The target is an N-acetyltransferase from Desulfobacter hydrogenophilus.

Target sequence: MLHDFALLESQDIGSGTRIWAYSHILPGARIGKDCNICDQTFVENDVVIGDRVTIKSGVHIWDGVRIEDDVFIGPGVTFTNDHFPRSRQFPEKFMTIHICRKASIGANATLLPGITIGENAMVGAGAVVTKDVPPNAVIYGNPASIHRYVGVTDNEQDK

Starting minibinder: SRLAELMARLRAVLDIDNYEEAERIIEQLIEELEKEDPNFTDEDKELIENFIGQGEYEMAAAFIRILIEQMN

Predicted complex (target, then binder):
Amino acid sequence: MLHDFALLESQDIGSGTRIWAYSHILPGARIGKDCNICDQTFVENDVVIGDRVTIKSGVHIWDGVRIEDDVFIGPGVTFTNDHFPRSRQFPEKFMTIHICRKASIGANATLLPGITIGENAMVGAGAVVTKDVPPNAVIYGNPASIHRYVGVTDNEQDK
Amino acid sequence: SRLAELMARLRAVLDIDNYEEAERIIEQLIEELEKEDPNFTDEDKELIENFIGQGEYEMAAAFIRILIEQMN
């Protein structure tokens, strides 16, 4: 379903996906099935979003971002694209943010470029994520650090 | 199962932003986890309650889902 005030310029949107008011999806973006793309979102050209992803209001998703299935992105989450303002060279490799399946990102978290957020990881609201997040980690703070792990025994944490 | 039924209900109410009912269902999920999961700790419960207190109902639901999946 496409809201009347949304601007959809991509043709690669899965069935059952809902796109709400004032969202803008650029050509070439790929969004899977049964997603919920809330109000005032922006999705650039080189973005791939899987199935059953929820993106809450006011999220801007830049080129190179990859979001796997069943991810939740809270309102106001900031994806950063840290291009050097004075760089005169094109990067040899695109800086990316990769969010693995079933990860959850709390409201107003900030994600720095080049990180991977592991499967089932949980990023607390307002966190500033500067490094890769291990699977099942619950992280908080600025800079974010591991608070604990979800549903693992003490022995599993040694890995 | 009872946990699976409660999770399906939680998903449905979250899809319509019914956070009052979501909170009630999460409380029922906590009670069932206390009964059924020997690995469910007071720290787990406290984290769920902190998410609720922050208005982060989707985070609470995600955390509970992971716990349930790890029970088998």
């Amino acid at each position: 379903m496409l809201h009347d005030f949304a601007l959809l310029e991509s043709q690669d949107i899965g069935s059952g996906t809902r796109i709400w008011a004032y969202s803008h999806i650029l050509p070439g973006a790929r969004i899977g099935k049964d997603c919920n793309i809330c109000d005032q979102t922006f999705v650039e050209n080189d973005v791939v979003i899987g199935d059953r992803v929820t993106i809450k209001s006011g999220v801007h998703i830049w080129d190179g971002v990859r979001i796997e299935d069943d991810v939740f992105i809270g309102p106001g989450v900031t994806f950063t694209n840290d291009h050097f303002p004075r760089s005169r060279q094109f990067p040899e490799k695109f800086m990316t943010i990769h969010i693995c399946r079933k990860a959850s990102i709390g409201a107003n978290a900030t994600l720095l470029p080049g990180i991977t957020i592991g499967e089932n990881a949980m990023v607390g609201a307002g966190a500033v994520v500067t490094k890769d997040v291990p699977p099942n980690a619950v992280i908080y703070g600025n800079p974010a650090s591991i608070h604990r792990y979800v549903g693992v025994t003490d022995n599993e944490q040694d890995k | 199962s009872r946990l699976a039924e409660l999770m399906a209900r939680l998903r449905a109410v979250l899809d319509i932003d019914n956070y009052e009912e979501a909170e009630r269902i999460i409380e029922q999920l906590i009670e069932e986890l206390e009964k059924e999961d020997p690995n469910f700790t007071d720290e787990d419960k406290e984290l769920i309650e902190n998410f609720i207190g922050q208005g982060e109902y989707e985070m609470a639901a995600a955390f509970i889902r992971i716990l349930i999946e790890q029970m088998n």

All structures and binding outcomes described here are computed predictions, with no experimental measurements behind them.

## Mutant 1: positions 51 and 63

The p.Phe51Leu+p.Phe63Leu mutation was predicted to compromise affinity for the target. In the starting binder, Phe51 in helix 3 and Phe63 in helix 4 both rested against target Met122. Leu51 only grazed target Met122 and Tyr140, whereas Leu63 kept its predecessor's packing against target Met122 and Val150. Leucine is smaller than phenylalanine and may have fallen short at position 51, although neither substitution was tested alone. The starting design remained the incumbent.

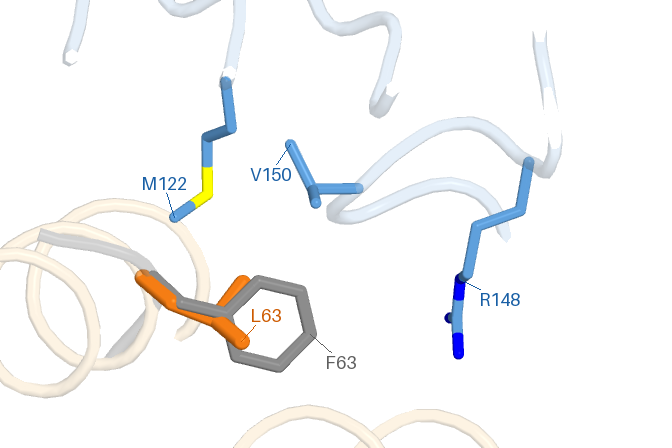
Close-up of p.Phe63Leu with target Met122, Arg148 and Val150, showing the old side chain in gray, the new one in orange and target residues in blue. Throughout, dashed lines are the polar contacts of just the one model drawn; the text goes by what most predictions agree on, which may be fewer bonds.

## Mutant 2: positions 4, 8 and 37

Compared with the incumbent, p.Ala4Asp+p.Ala8Glu+p.Asp37Asn was predicted to preserve affinity. The two helix 1 positions and loop position 37 made no lasting contact with the target before or after, which probably explains why their changes in charge were tolerated. The substitutions were not kept.

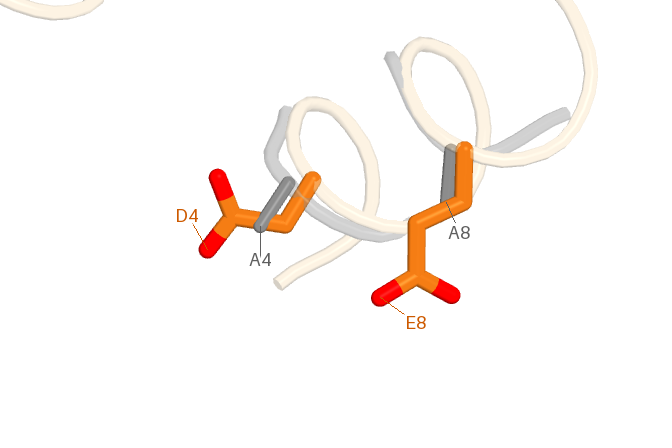
Close-up of p.Ala4Asp+p.Ala8Glu, with no target residue near enough to draw.

## Mutant 3: positions 58 and 70

The computed outcome of p.Glu58Leu+p.Gln70Met for engagement of the target was a large loss. In the incumbent's helix 4, Glu58 lay against target Phe72, while Gln70 brushed target Asn136, Val150 and Gly151. Both polar side chains became hydrophobic, and the mutant could not be placed reliably on the target, so there were no new contacts to interpret. It was discarded.

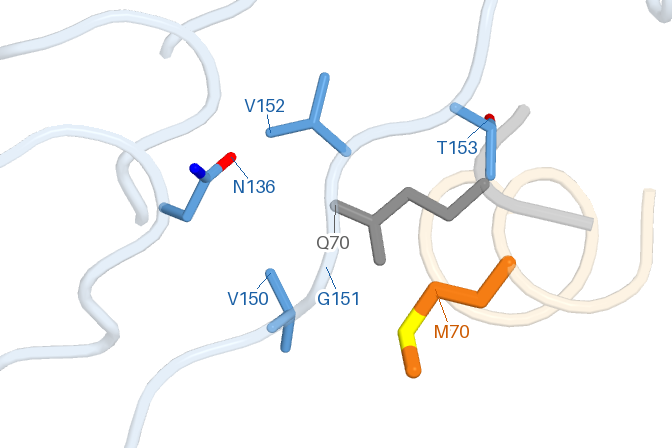
Close-up of p.Gln70Met with target Asn136, Val150 and Gly151.

## Mutant 4: positions 45 and 63

With p.Lys45Arg+p.Phe63Tyr, affinity for the target was expected to increase. Binder Tyr63 retained the packing against target Met122 and Val150 and also reached target Val138. Position 45 in helix 3 had no stable contact as either residue. Elsewhere, binder Glu43 gained a salt bridge to target Arg148, binder Arg65 a hydrogen bond to target Asn120, and binder Leu67 packing against target Val150. Tyrosine, which extends the aromatic ring with a hydroxyl, seemed the likelier contributor, but its effect was not isolated. Both substitutions entered the new incumbent.

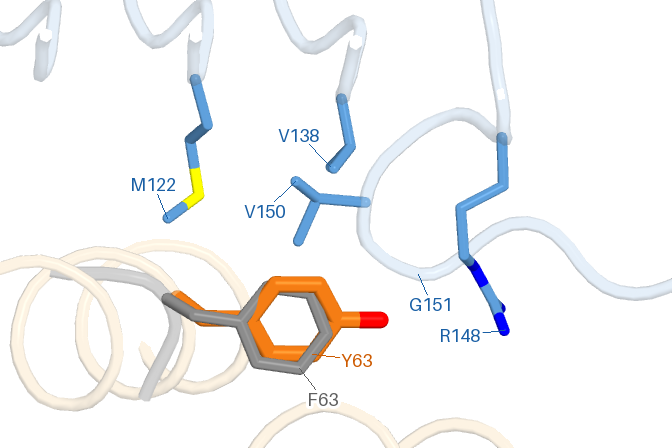
Close-up of p.Phe63Tyr with target Met122, Val138, Arg148 and Val150.

## Mutant 5: positions 11, 47 and 50

Introducing p.Arg11Phe+p.Leu47Val+p.Asn50Asp into the binder greatly raised its predicted affinity. In helix 3, Leu47 had packed against target Val138, while the shorter Val47 only skimmed target Tyr140, His147 and Arg148. Binder positions 11 and 50 had no persistent target contact in either form. Two unchanged binder residues gained partners: Asp15 formed a salt bridge with target Arg18, and Phe51 met target Tyr140. The binder may have settled differently, but the substituted residues' own contacts did not explain the gain. All three were carried forward.

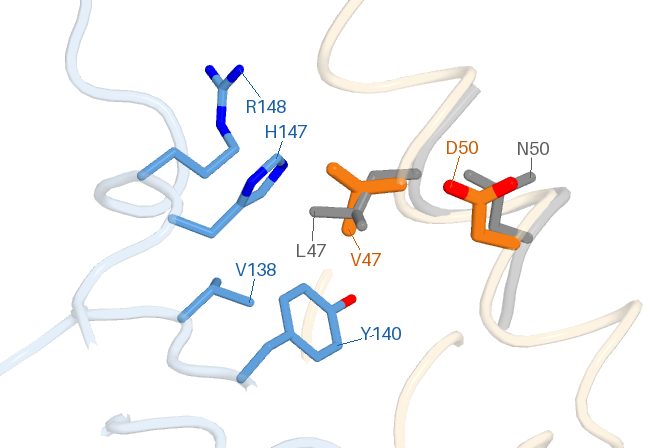
Close-up of p.Leu47Val+p.Asn50Asp with target Val138, Tyr140, His147 and Arg148.

## Mutant 6: positions 58, 65 and 67

Against the target, the p.Glu58Gln+p.Arg65Asn+p.Leu67Tyr variant was predicted to perform worse than the incumbent. All three positions lie in helix 4. Binder Gln58 kept the contact with target Phe72. Binder Arg65 had lain along target Lys102 and hydrogen-bonded to its backbone and to target Asn120, and the shorter Asn65 did none of this. The bulkier Tyr67 made only glancing contact with target Val150, where leucine had packed. Either loss could have mattered, despite new packing between binder Glu56 and target Gly106. The incumbent stood.

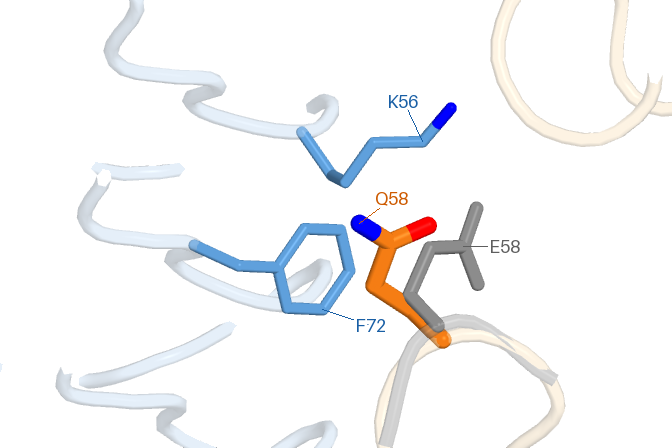
Close-up of p.Glu58Gln with target Lys56 and Phe72.

## Mutant 7: positions 19 and 63

The p.Tyr19Val+p.Tyr63Asn mutation severely compromised modelled affinity. In helix 2, position 19 gave up only a faint contact with target Lys56. Binder Tyr63 had covered target Met122, Val138 and Val150 and by now also hydrogen-bonded to target Arg148, whereas Asn63 kept only the methionine contact. A small polar amide probably could not replace a ring on this hydrophobic patch. Binder Arg65 also lost its bond to the target Lys102 backbone, although binder Glu43 gained a backbone hydrogen bond with target Arg148. Neither substitution was kept.

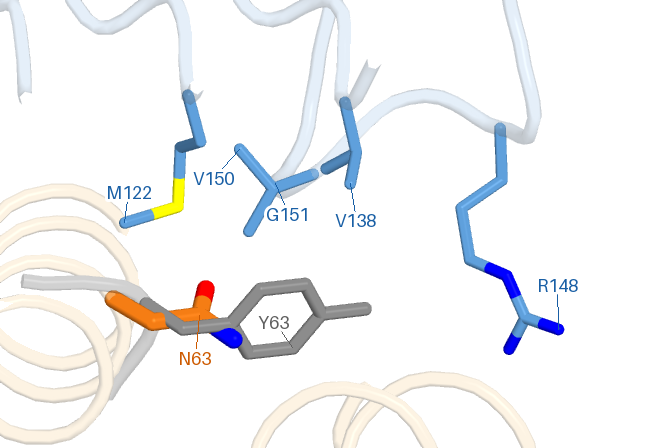
Close-up of p.Tyr63Asn with target Met122, Val138, Arg148 and Val150.

## Mutant 8: positions 41 and 72

Relative to the incumbent, p.Thr41Ser+p.Asn72Gln was predicted to enhance affinity. Loop position 41 lightly touched target Arg148 as either residue, and position 72, at the binder's end, never held a target contact. The new contacts arose in helix 3, where binder Glu43 packed against target Asp154 and binder Asp44 hydrogen-bonded to the backbone of target Gly151. Removing threonine's methyl group may have let the neighboring helix shift, but the evidence was indirect. This mutant became the incumbent.

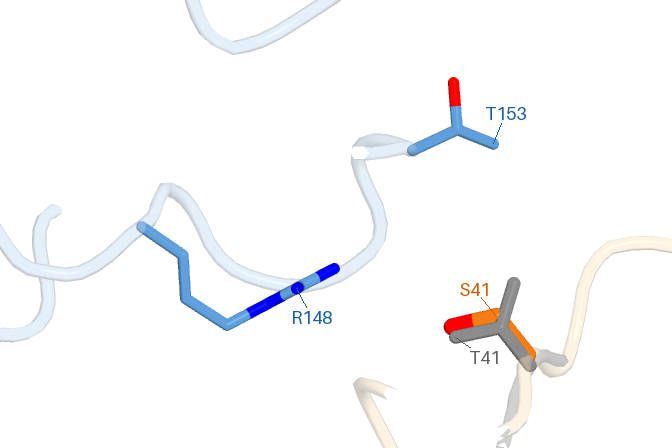
Close-up of p.Thr41Ser with target Arg148 and Thr153.

## Mutant 9: positions 15, 56 and 58

For target engagement, the predicted result of p.Asp15Gln+p.Glu56Arg+p.Glu58Leu was a heavy loss. Binder Asp15 had paired with target Arg18, and binder Glu58 had leaned on target Phe72. Glu56, in a binder loop, had hydrogen-bonded to the backbone of target Ala107 and packed against target Ala125. With all three acids replaced, no trustworthy bound arrangement emerged. Mutant 3 had shared both this fate and p.Glu58Leu, casting suspicion on that substitution without isolating it. The incumbent was retained.

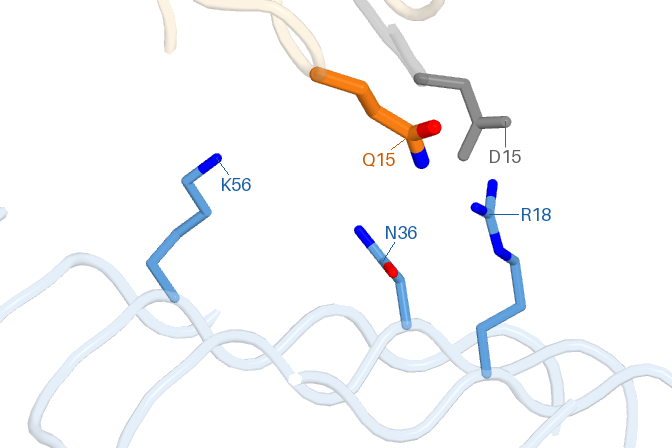
Close-up of p.Asp15Gln with target Arg18, Asn36 and Lys56.

## Mutant 10: positions 25 and 31

After p.Ile25Leu+p.Glu31Ala, affinity was expected to stay about the same. Neither helix 2 position engaged the target steadily, before or after. As in mutant 2, changes outside the interface appeared to be tolerated, and they were not adopted.

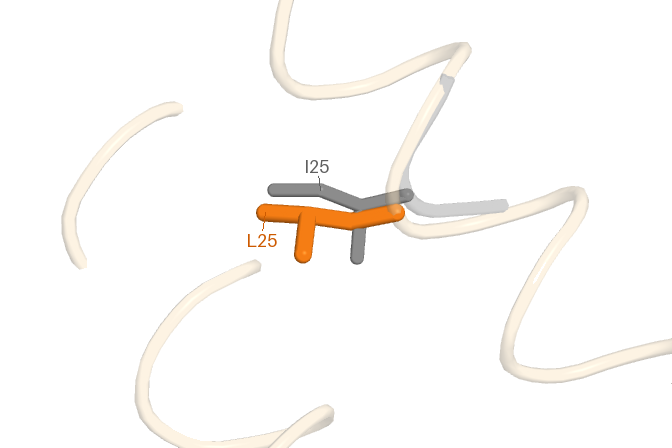
Close-up of p.Ile25Leu, with no target residue within drawing range.

## Mutant 11: positions 56 and 59

Introducing p.Glu56Asp+p.Met59Gly sharply lowered the binder's computed affinity. Asp56, one methylene shorter than glutamate, lost the bond to target Ala107 and the packing against target Ala125, merely brushing target Phe72 and Gly106. In helix 4, Met59 had lain across target Ser104, Gly106 and Met122, a surface that glycine hardly touched. Both substitutions plausibly removed needed reach. Other contacts shifted too: binder Gln54 gained a hydrogen bond to the target Ala125 backbone, but binder Asp44, Arg65 and Gln70 lost hydrogen bonds. The mutant was dropped.

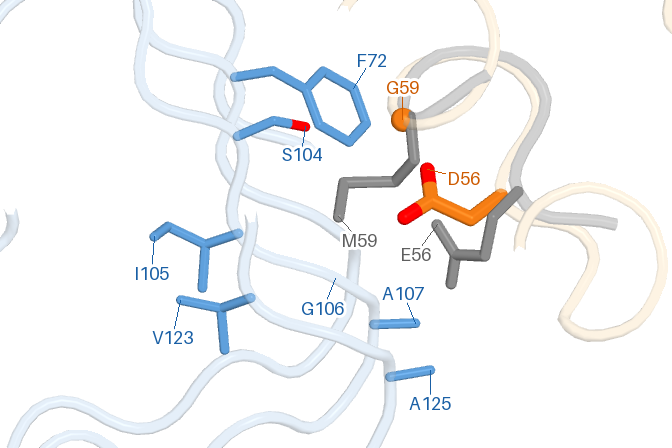
Close-up of p.Glu56Asp+p.Met59Gly with target Phe72, Ser104, Gly106, Ala107 and Ala125.

## Mutant 12: positions 18, 23 and 65

The p.Asn18Asp+p.Glu23Arg+p.Arg65Lys variant fared worse than the incumbent in predicted binding. Binder positions 18, in a loop, and 23, in helix 2, had no regular target partner either way. Lys65 kept the positive charge yet lost the contacts with target Lys102 and Asn120, suggesting that arginine's branched, hydrogen-bonding guanidinium group mattered more than charge alone. Binder Glu43 also stopped packing against target Asp154. The incumbent was unchanged.

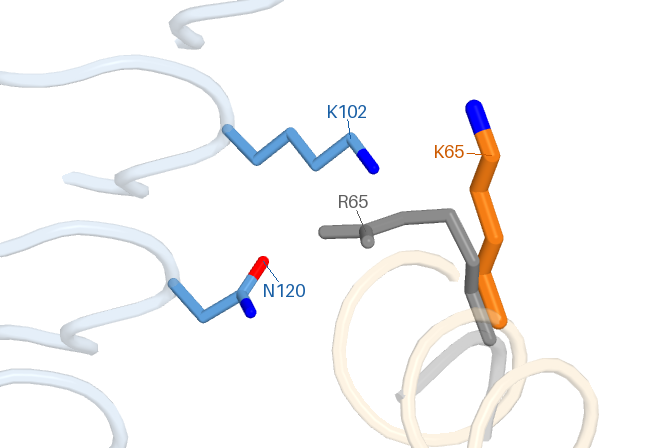
Close-up of p.Arg65Lys with target Lys102 and Asn120.

## Mutant 13: positions 43 and 63

The p.Glu43Trp+p.Tyr63Phe mutation was predicted to weaken affinity greatly. Binder Glu43 had packed against the like-charged target Asp154, while Trp43 lay against target Arg148 and Lys159 instead. Binder Phe63 held on to target Met122 and Val150 but lost target Val138 and the hydrogen bond to target Arg148. This fitted a role for the tyrosine hydroxyl. However, the bulky tryptophan may also have disturbed neighboring binder Asp44, which lost its bond to target Gly151. Both substitutions were rejected.

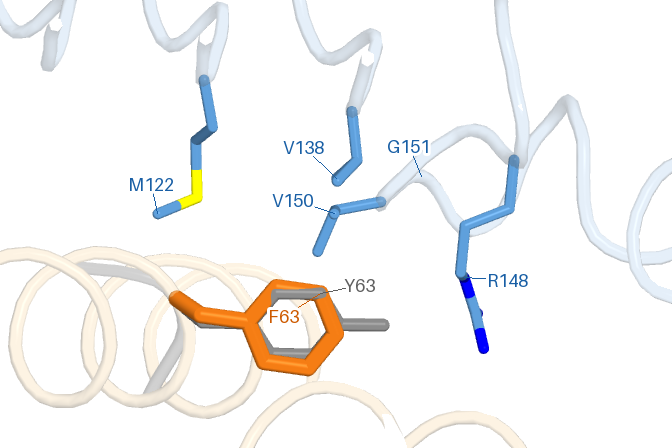
Close-up of p.Tyr63Phe with target Met122, Val138, Arg148 and Val150.

## Mutant 14: positions 15 and 65

The modelled effect of p.Asp15Ala+p.Arg65Met on target engagement was a large loss. In helix 1, Ala15 had no carboxylate to continue the salt bridge with target Arg18. Binder Met65, long but unable to donate side-chain hydrogen bonds, let go of target Lys102 and Asn120. Binder Asp44 and Gln70 also lost their bonds to the target backbone. Removing polar anchors at separate sites may explain the size of the drop. The incumbent stayed in place.

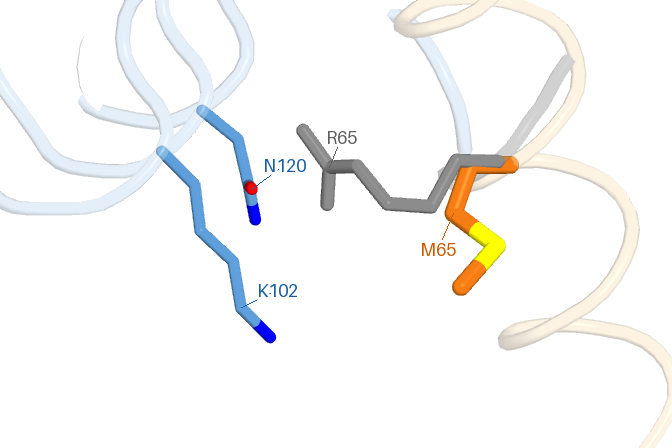
Close-up of p.Arg65Met with target Lys102 and Asn120.

## Mutant 15: positions 54 and 65

With p.Gln54Glu+p.Arg65Glu, affinity was expected to decrease. Position 54 in helix 3 went from no stable contact to a light touch on target Tyr140. Binder Arg65 had sat near the positive charge of target Lys102, so an acid might seem a better partner. Yet Glu65 formed no salt bridge and lost arginine's contacts, probably in part because a carboxylate cannot donate a hydrogen bond to a backbone carbonyl. Neither substitution was carried forward.

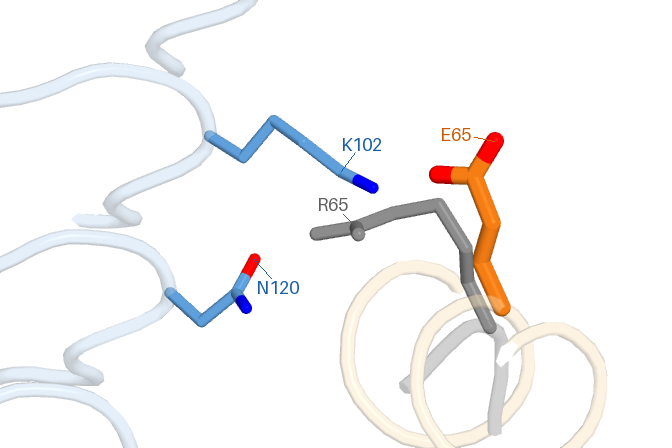
Close-up of p.Arg65Glu with target Lys102 and Asn120.

## Mutant 16: positions 17 and 51

Placing p.Asp17Tyr+p.Phe51Glu in the binder lowered its predicted affinity. Binder loop residue Asp17 had formed a salt bridge with target Lys56, whereas Tyr17 only grazed target Asn36, Cys38 and Lys56. Binder Glu51 gave up the ring's packing against target Met122 and scarcely reached target Tyr140. Extra contacts from binder Met59 to target Phe72 and Ile105 apparently did not make up for the lost charge pair and hydrophobic contact. The mutant was set aside.

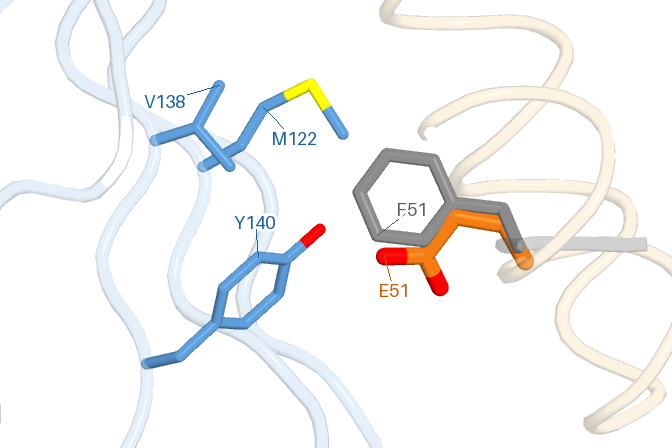
Close-up of p.Phe51Glu with target Met122, Val138 and Tyr140.

## What the predictions favor

The best design overall was mutant 8, predicted to bind far better than the start. It carried p.Arg11Phe+p.Thr41Ser+p.Lys45Arg+p.Leu47Val+p.Asn50Asp+p.Phe63Tyr+p.Asn72Gln.

Final sequence: SRLAELMARLFAVLDIDNYEEAERIIEQLIEELEKEDPNFSDEDREVIEDFIGQGEYEMAAAYIRILIEQMQ

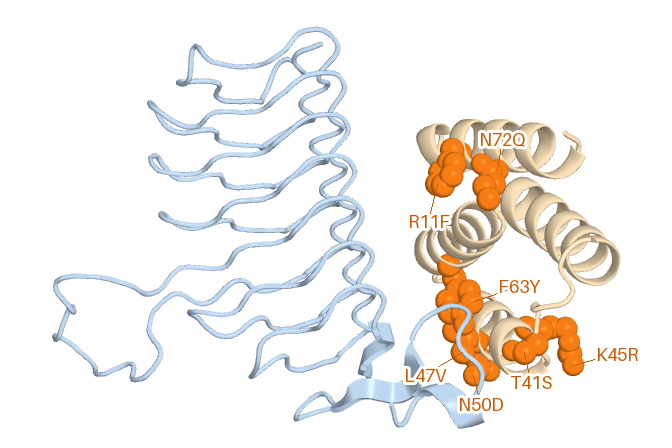
The whole final complex, with the target in pale blue, the binder in pale orange and side chains that differ from the start as orange spheres.

Because substitutions always came in groups, preferences at single positions remain inferences. The predictions favored a hydrophobic center around target Met122, built from binder Phe51, Met59 and Tyr63, with the tyrosine also covering target Val138 and Val150 and hydrogen-bonding to target Arg148.

Around this center they favored polar side chains of the right reach: binder Glu56 at the target Ala107 backbone, binder Glu58 against target Phe72, and binder Arg65 at target Lys102 and Asn120. Acids at binder positions 15, 17, 44 and 69 paired with target Arg18, Lys56, Arg148 and Lys102, respectively, although positions 44 and 69 were never varied.

The predictions argued against shrinking the central side chains, shortening or reversing the charge of binder Glu56, placing leucine at position 58, or removing the acids at positions 15 and 17. Every mutant that replaced binder Arg65, even with lysine, was predicted to bind less well.